Antibody recognition of an archaeal cupin domain

The surface covered by the binder consisted mostly of loops, with strands and a short helix at its margins. It belonged to a cupin domain-containing protein from Archaea and mixed prolines and histidines with charged side chains. The binder was an antibody Fv. Every structure and binding outcome described here was predicted by computation, and none was measured in an assay.

Target: MITRAVDTKTVKVTNKITRRMVVCGQKCQIIEFVLEKGAVIPAHRHPHEQIGYVQKGKLKMLIDGQISILTQGDGYWIEPNVEHEVEVLEDSIAIDVFSPPREDFKT

Starting Fv: VH: QVQLKQSGAELMKPGASVKISCKATGYNFRTNYMEWVKQRPGHGLEWIGEIYPLYGTANYNEKFKGKATLTADTSSNTAYMQLSSLTSEDSAVYYCARLMYHEIYGISIHGMDFWGQGTSVTVSS VL: DIQLTQSPASLSASVGETVTITCRASGNIFNSLAWYQQKQGKSPQLLVYNANTLEDGVPSRFSGSGSGTQYSLKINSLQPEDFGNYYCQHGFRLPLTFGGGTKLELK

Computed backbone of the complex, before any changes:
Amino acid sequence: MITRAVDTKTVKVTNKITRRMVVCGQKCQIIEFVLEKGAVIPAHRHPHEQIGYVQKGKLKMLIDGQISILTQGDGYWIEPNVEHEVEVLEDSIAIDVFSPPREDFKT
Amino acid sequence: QVQLKQSGAELMKPGASVKISCKATGYNFRTNYMEWVKQRPGHGLEWIGEIYPLYGTANYNEKFKGKATLTADTSSNTAYMQLSSLTSEDSAVYYCARLMYHEIYGISIHGMDFWGQGTSVTVSS
Amino acid sequence: DIQLTQSPASLSASVGETVTITCRASGNIFNSLAWYQQKQGKSPQLLVYNANTLEDGVPSRFSGSGSGTQYSLKINSLQPEDFGNYYCQHGFRLPLTFGGGTKLELK
């Protein structure tokens, strides 16, 4: 099954953060996040495993107490229930994969 | 709006099992962690574990593995905790509590913002 | 596991006084700290989260502060309804743990 970008919906999370569900399978889900410089995703956790990478820009990520600066092409792995926080240092695009799919992101 | 209502007090014999219920109203039960906390006189508060109701997946404090079993019924918005092989050390008040949910970001953050009224379990010697 | 050491264990004070309760973590918890008040015979009630953010409906005489491993709850101008037990709790990693509690009594 193919999902065309024009048929997907963009959700405004905040003035500086939007997300778009690119595709959702039975076990995996891809989300595109568009992040303006200065956005902060507060420290949080969820039961979903998360893998992603920076398609564009620069992020400061705190994952399980470890701070890393990520730029284009860099990837990250967030295990279930691991606390993480993101600070957006430059306008960025992050591609995240969740398993299982986030029910709250299907809309 | 948010309310957690727990089942009533239990008087139990050693070696028995007990199942405590926690019925949630006023929020999305399925996609919010439910925490369980033990309070004995003189021992403060101890975290037992948590459950994510949609998946039925639980995380336990190692101290309570084998003692506590957490389940959830999303059709009735009710979380359960079963305590097995009861001893006098299990005599306590048990609380369910919701992990705080930040609606703007759609994320769970630390802190337990709504608590049940507590369930007293007394194990006779 | 991260342990929280709360002090003092008990504290006597008069109405109108200012008191401070401390909570020391055995490792950095990155401001993932909450404070609770528990009155006799009642469930705990959240006062502060993220170390310094007041929960809605909590009087402004309560304030949280700290970072790293050292945190405090301050109560300015104590009122009769402030006497009871206070607990800190971290949410940085599983297992979640509580401090040992502080009993605040009328002098």

Heavy- and light-chain residues carry the prefixes H: and L:, and target residues carry none. Numbering is sequential along each chain. At the start, the heavy chain lay over the loop from P42 to H48 and reached P100 to E103, while the light chain covered L62, D64, G65 and E83. Each variant was made from the running best and compared with it.

1. H:Y33S replaced a CDR-H1 tyrosine that rested on H46 and P47 and hydrogen-bonded to N81. Predicted binding was far weaker, and the starting design stayed. No reliable binding arrangement emerged. Serine keeps a hydroxyl but probably lacked the reach and surface to stand in for the ring.

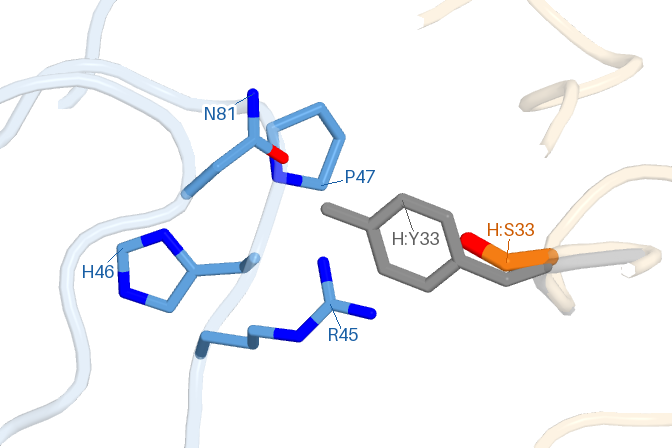
H:Y33S overlaid on the earlier pose near H46, P47 and N81, with the old side chain gray, the new one orange and target residues blue. Here and below, any dashes link polar atoms that lie close in one sampled model; the text follows the consensus of the predictions, so the two can differ.

2. L:F30H+L:F92Y changed two phenylalanines, the first lying against L62 and G65, the second against D64 and G65. The variant underperformed in silico and was dropped. The histidine retained only L62, while the tyrosine kept its packing and added a hydrogen bond to the G65 backbone. Greater polarity may have suited this patch poorly, but the two effects could not be separated.

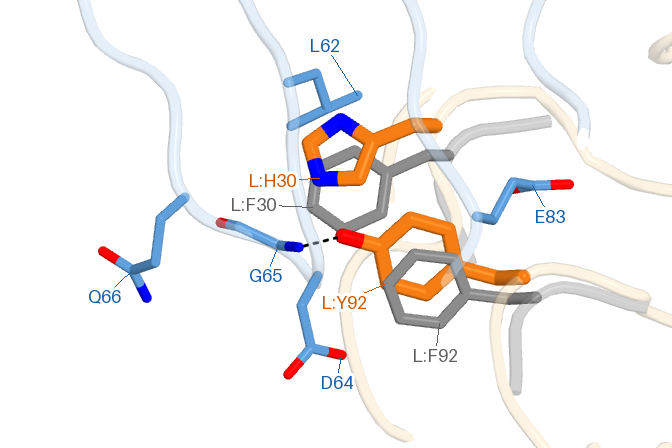
L:F30H+L:F92Y beside L62, D64 and G65.

3. H:Y52I exchanged the CDR-H2 ring that sat on P47 for a branched aliphatic group. Predicted affinity fell sharply, and the mutation was discarded. The complex could not be modelled with confidence. Aromatic faces stack well on proline, and hydrophobicity alone was apparently no substitute.

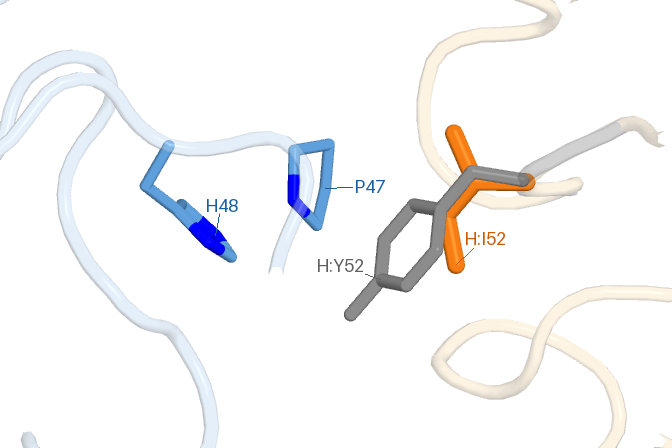
H:Y52I overlaid on the earlier pose near P47 and H48.

4. H:I109P altered a CDR-H3 residue that only grazed A43. Predicted binding was essentially unchanged, so isoleucine stayed. Proline made the same faint contact, suggesting that the loop tolerated a constrained backbone here.

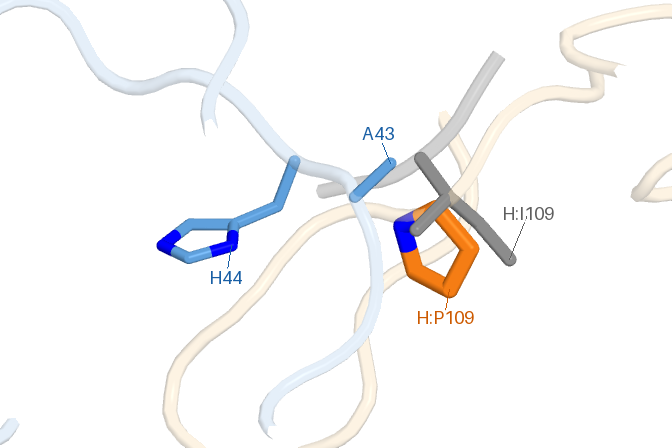
H:I109P beside A43 and H44.

5. H:Y105S+L:F92W shrank a CDR-H3 ring that covered T14 and P42 and enlarged the CDR-L3 ring on D64 and G65. The pair underperformed badly in silico and was set aside. Its placement on the target was uncertain. Lost heavy-chain packing, crowding by tryptophan, or both could have been responsible.

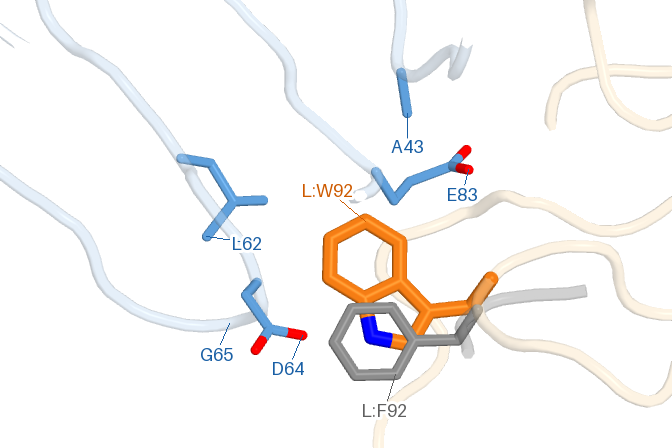
L:F92W near L62, D64, G65 and E83.

6. H:Y105T put threonine alone in place of the ring on T14 and P42. Predicted affinity was about the same, and tyrosine was retained. Threonine met H44 and its backbone hydrogen-bonded to R102, while H:I107 lost its packing on P42. The loop seemed to trade one set of contacts for a comparable one.

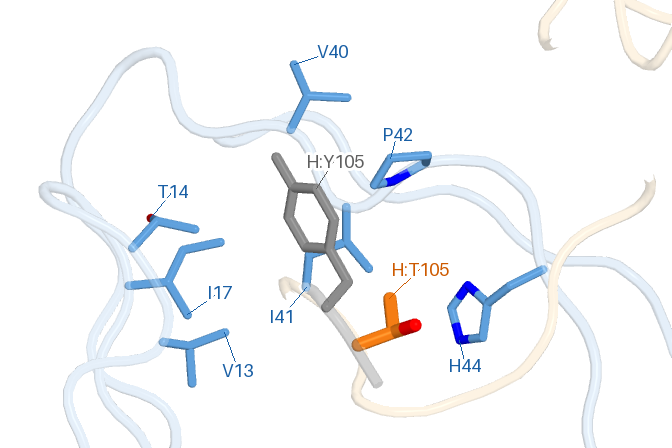
H:Y105T among T14, P42 and H44.

7. H:Y52R introduced a long cation where tyrosine lay on P47. Predicted binding was much weaker, leaving the running best unchanged. As with isoleucine, no dependable pose was found, which strengthened the inference that P47 needed an aromatic partner here.

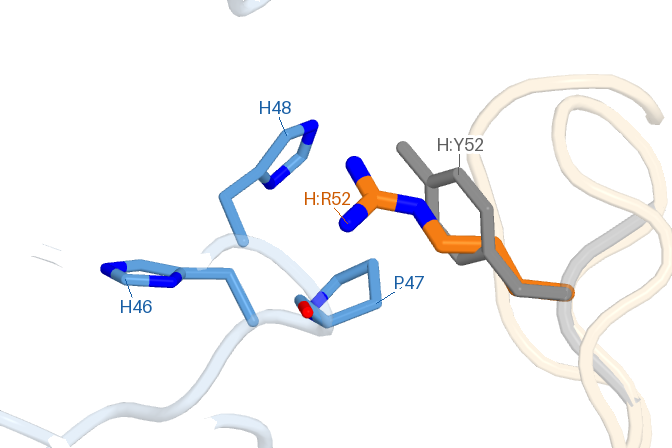
H:Y52R overlaid on the earlier pose near H46, P47 and H48.

8. H:N59Q+L:L94D changed residues that lightly touched N81 and R45, respectively. The variant performed on a par with the running best in silico and was not adopted. Glutamine still brushed N81, and the aspartate found no lasting partner. A salt bridge appeared between H:E35 and R45, without evident net benefit.

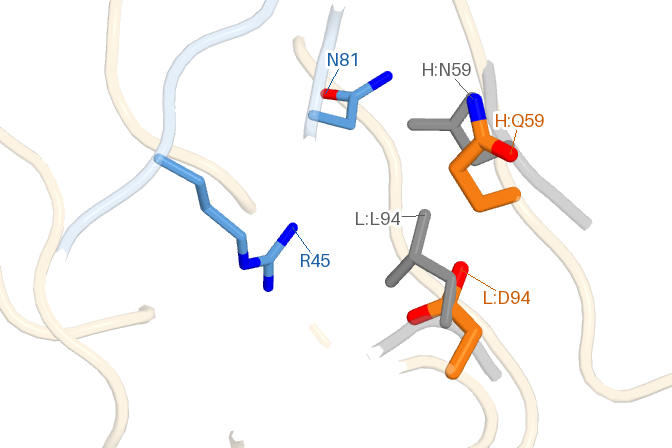
H:N59Q+L:L94D near R45 and N81.

9. H:I109M placed an unbranched, flexible side chain at the position that grazed A43. Predicted affinity was higher, and this variant became the running best. Methionine skimmed P42 as well as A43. Its reach may have improved the fit, although such faint contacts explained little.

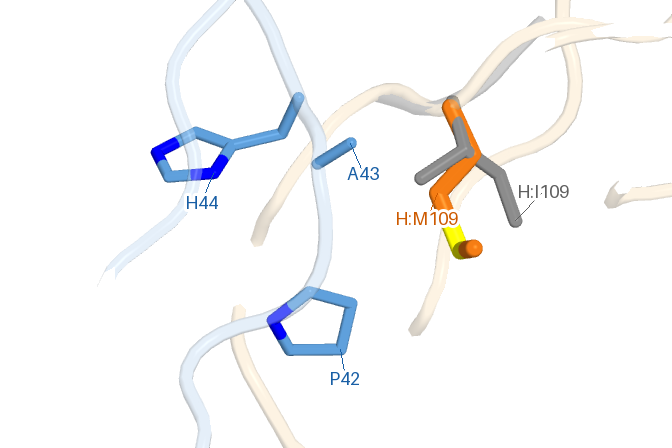
H:I109M beside P42 and A43.

10. H:E35R reversed the charge of a residue in marginal contact with R45. Predicted binding weakened greatly, and glutamate was kept. The new arginine lay close to R45. Although H:M109 now packed against P42, H:Y33 lost H46 and H:S108 lost its backbone hydrogen bond to R45. Repulsion between the arginines probably disturbed the center of the interface.

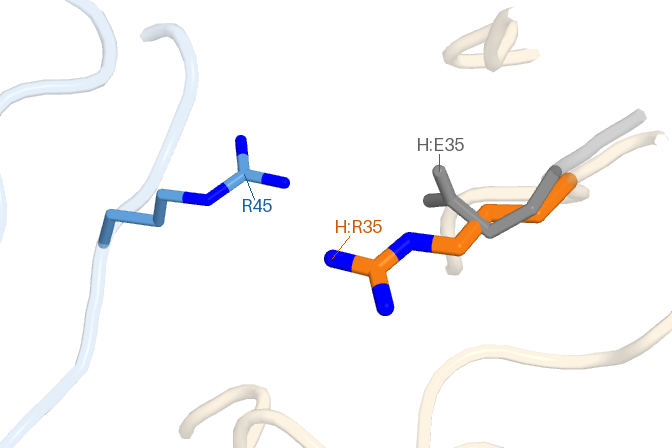
H:E35R beside R45.

11. H:Y33L substituted leucine for the tyrosine that engaged H46, P47 and N81. It underperformed in silico and was not kept. Leucine merely brushed R45, H:Y55 came away from P47, and the backbone bond between H:S108 and R45 disappeared. Taken with the serine result, this suggested that tyrosine both made its own contacts and supported its neighbors.

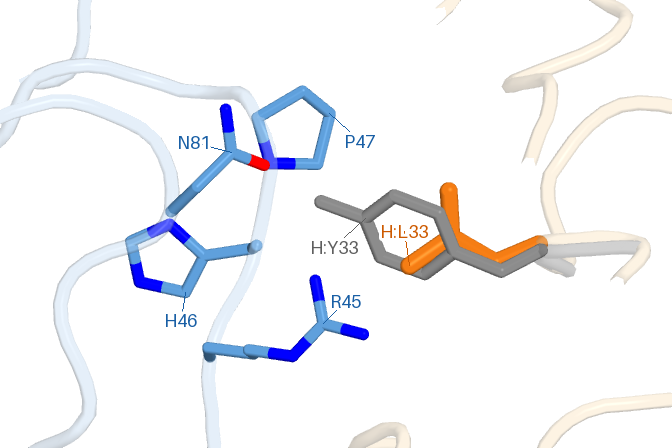
H:Y33L near R45, H46, P47 and N81.

12. H:N59G removed a side chain at the edge of N81. Predicted affinity hardly moved, and the running best stood. Glycine made no persistent contact. This result and the earlier glutamine both suggested that the position contributed little.

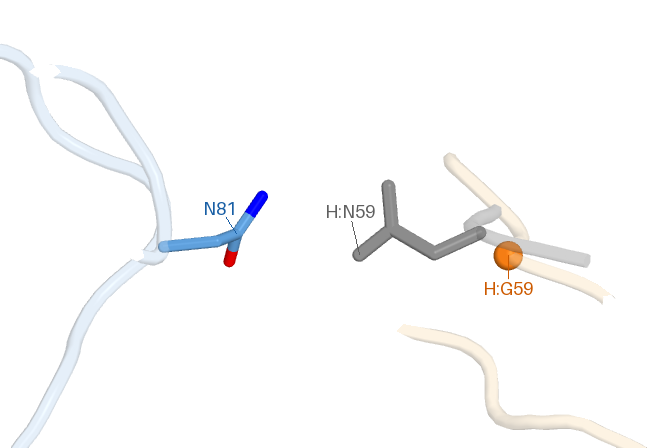
H:N59G near N81.

13. H:S108A+L:S32A changed two serines, the first hydrogen-bonded backbone to backbone with R45, the second hydrogen-bonded to E83. Predicted binding was weaker, so neither mutation was carried forward. The backbone bond survived, but L:A32 only grazed E83. Loss of the hydroxyl facing that carboxylate was a plausible cause, though it was not tested alone.

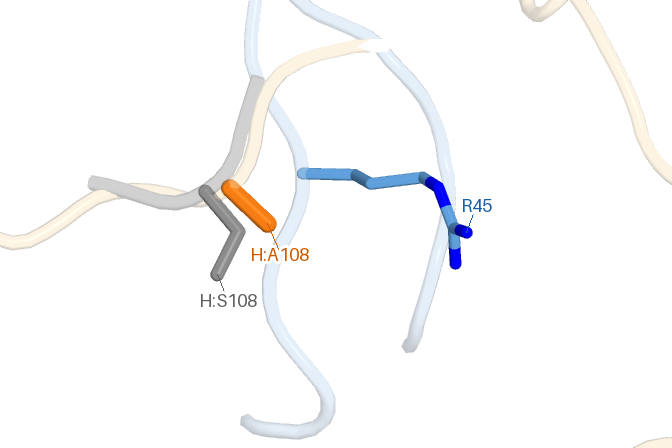
H:S108A beside R45.

14. H:I107R put a charge in place of the isoleucine nestled against P42 and H44. The variant underperformed by a wide margin in silico and was rejected. Arginine packed against I41 and H44 and hydrogen-bonded to H44, but it left P42 and approached R102. Repulsion and lost proline packing probably outweighed the new bond.

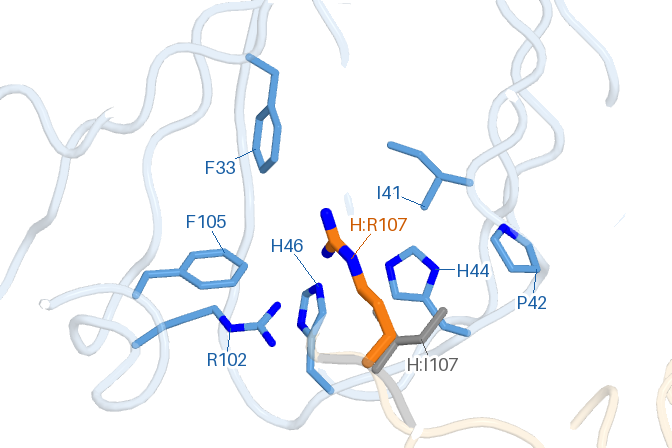
H:I107R among target residues I41, P42, H44 and R102.

15. H:I107L moved the branch point of the same side chain on P42 and H44. Predicted binding was stronger, and the mutation joined H:I109M in the running best. Leucine had the same partners, so the contacts did not account for the gain. Its shape may have fitted this spot more comfortably.

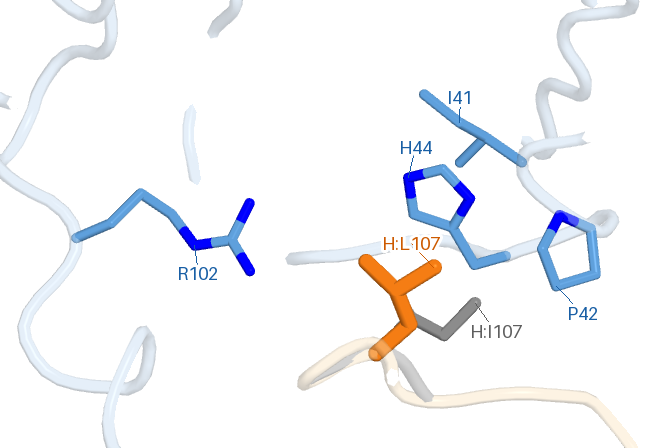
H:I107L beside P42 and H44.

16. H:Y52F removed only the hydroxyl from the ring on P47. Predicted affinity was lower, and tyrosine stayed. Phenylalanine still lay on P47, and the penalty was milder than with isoleucine or arginine. The ring therefore seemed to matter most, with the hydroxyl helping in a way the contacts did not reveal.

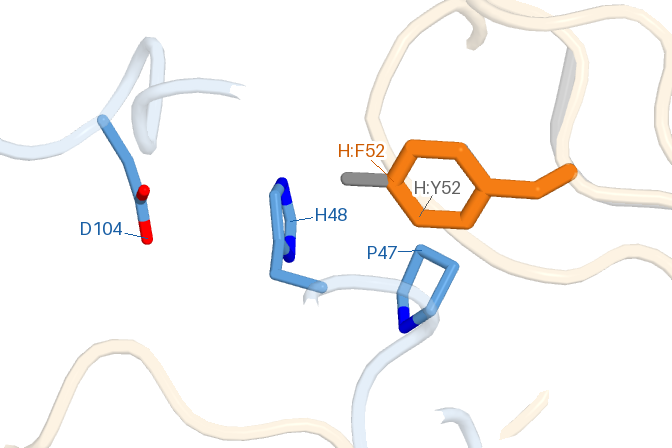
H:Y52F near P47, H48 and D104.

17. H:Y105F changed the tyrosine on T14 and P42, which in the running best also hydrogen-bonded to the V40 backbone. It underperformed in silico and was abandoned. The packing remained, but the bond was lost. Because threonine had been tolerated in the starting design through different contacts, the likely lesson was narrow: a ring in this place benefited from a polar tip.

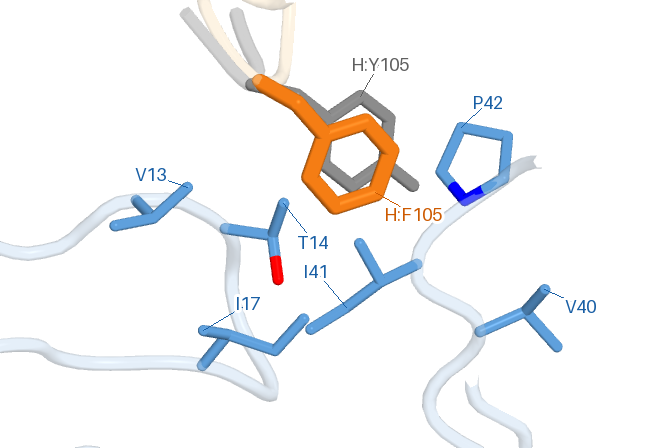
H:Y105F among T14, I17, V40 and P42.

18. H:R30E+H:S108Q changed an arginine that brushed E103 and the serine whose backbone bonded to R45. The pair outperformed the running best in silico and was adopted. Glutamate had no stable target contact, glutamine preserved the backbone bond, and H:G106 lost its backbone hydrogen bond to R102. These contacts did not explain the improvement, and neither mutation could be credited alone.

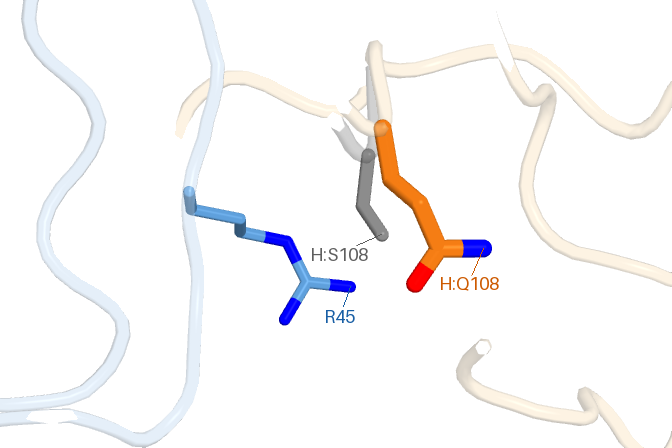
H:S108Q beside R45.

The best design overall carried H:R30E+H:I107L+H:S108Q+H:I109M with an unchanged light chain. Its predicted binding was far stronger than that of the starting Fv, and its interface was modelled with confidence.

Final Fv: VH: QVQLKQSGAELMKPGASVKISCKATGYNFETNYMEWVKQRPGHGLEWIGEIYPLYGTANYNEKFKGKATLTADTSSNTAYMQLSSLTSEDSAVYYCARLMYHEIYGLQMHGMDFWGQGTSVTVSS VL: DIQLTQSPASLSASVGETVTITCRASGNIFNSLAWYQQKQGKSPQLLVYNANTLEDGVPSRFSGSGSGTQYSLKINSLQPEDFGNYYCQHGFRLPLTFGGGTKLELK

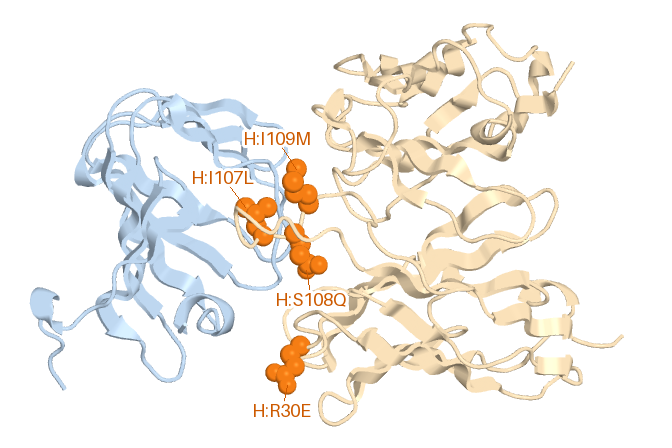
The final complex, with the target pale blue, the binder pale orange and side chains that differ from the start as orange spheres.

The predictions favored a binder that surrounded P47 with tyrosines. H:Y33, which also bonded to N81, and H:Y52 fared worse with every replacement tried. H:Y55, never mutated, extended the packing to H48 and P100. R45 was best met by the carboxylates of H:E35 and H:E50 and by the backbone at H:108. Around P42, the favored side chains were nonpolar H:L107 and H:M109, together with H:Y105, whose hydroxyl could reach V40. On the light chain, the predictions supported keeping H-bonding L:S32 opposite E83 and phenylalanines at L:30 and L:92, although this evidence came only from paired mutations. The salt bridge from L:R93 to D64 persisted untested. The changes to avoid were added positive charge near R45 or R102, loss of the rings on P47, and removal of the hydroxyl from the ring at H:52 or H:105.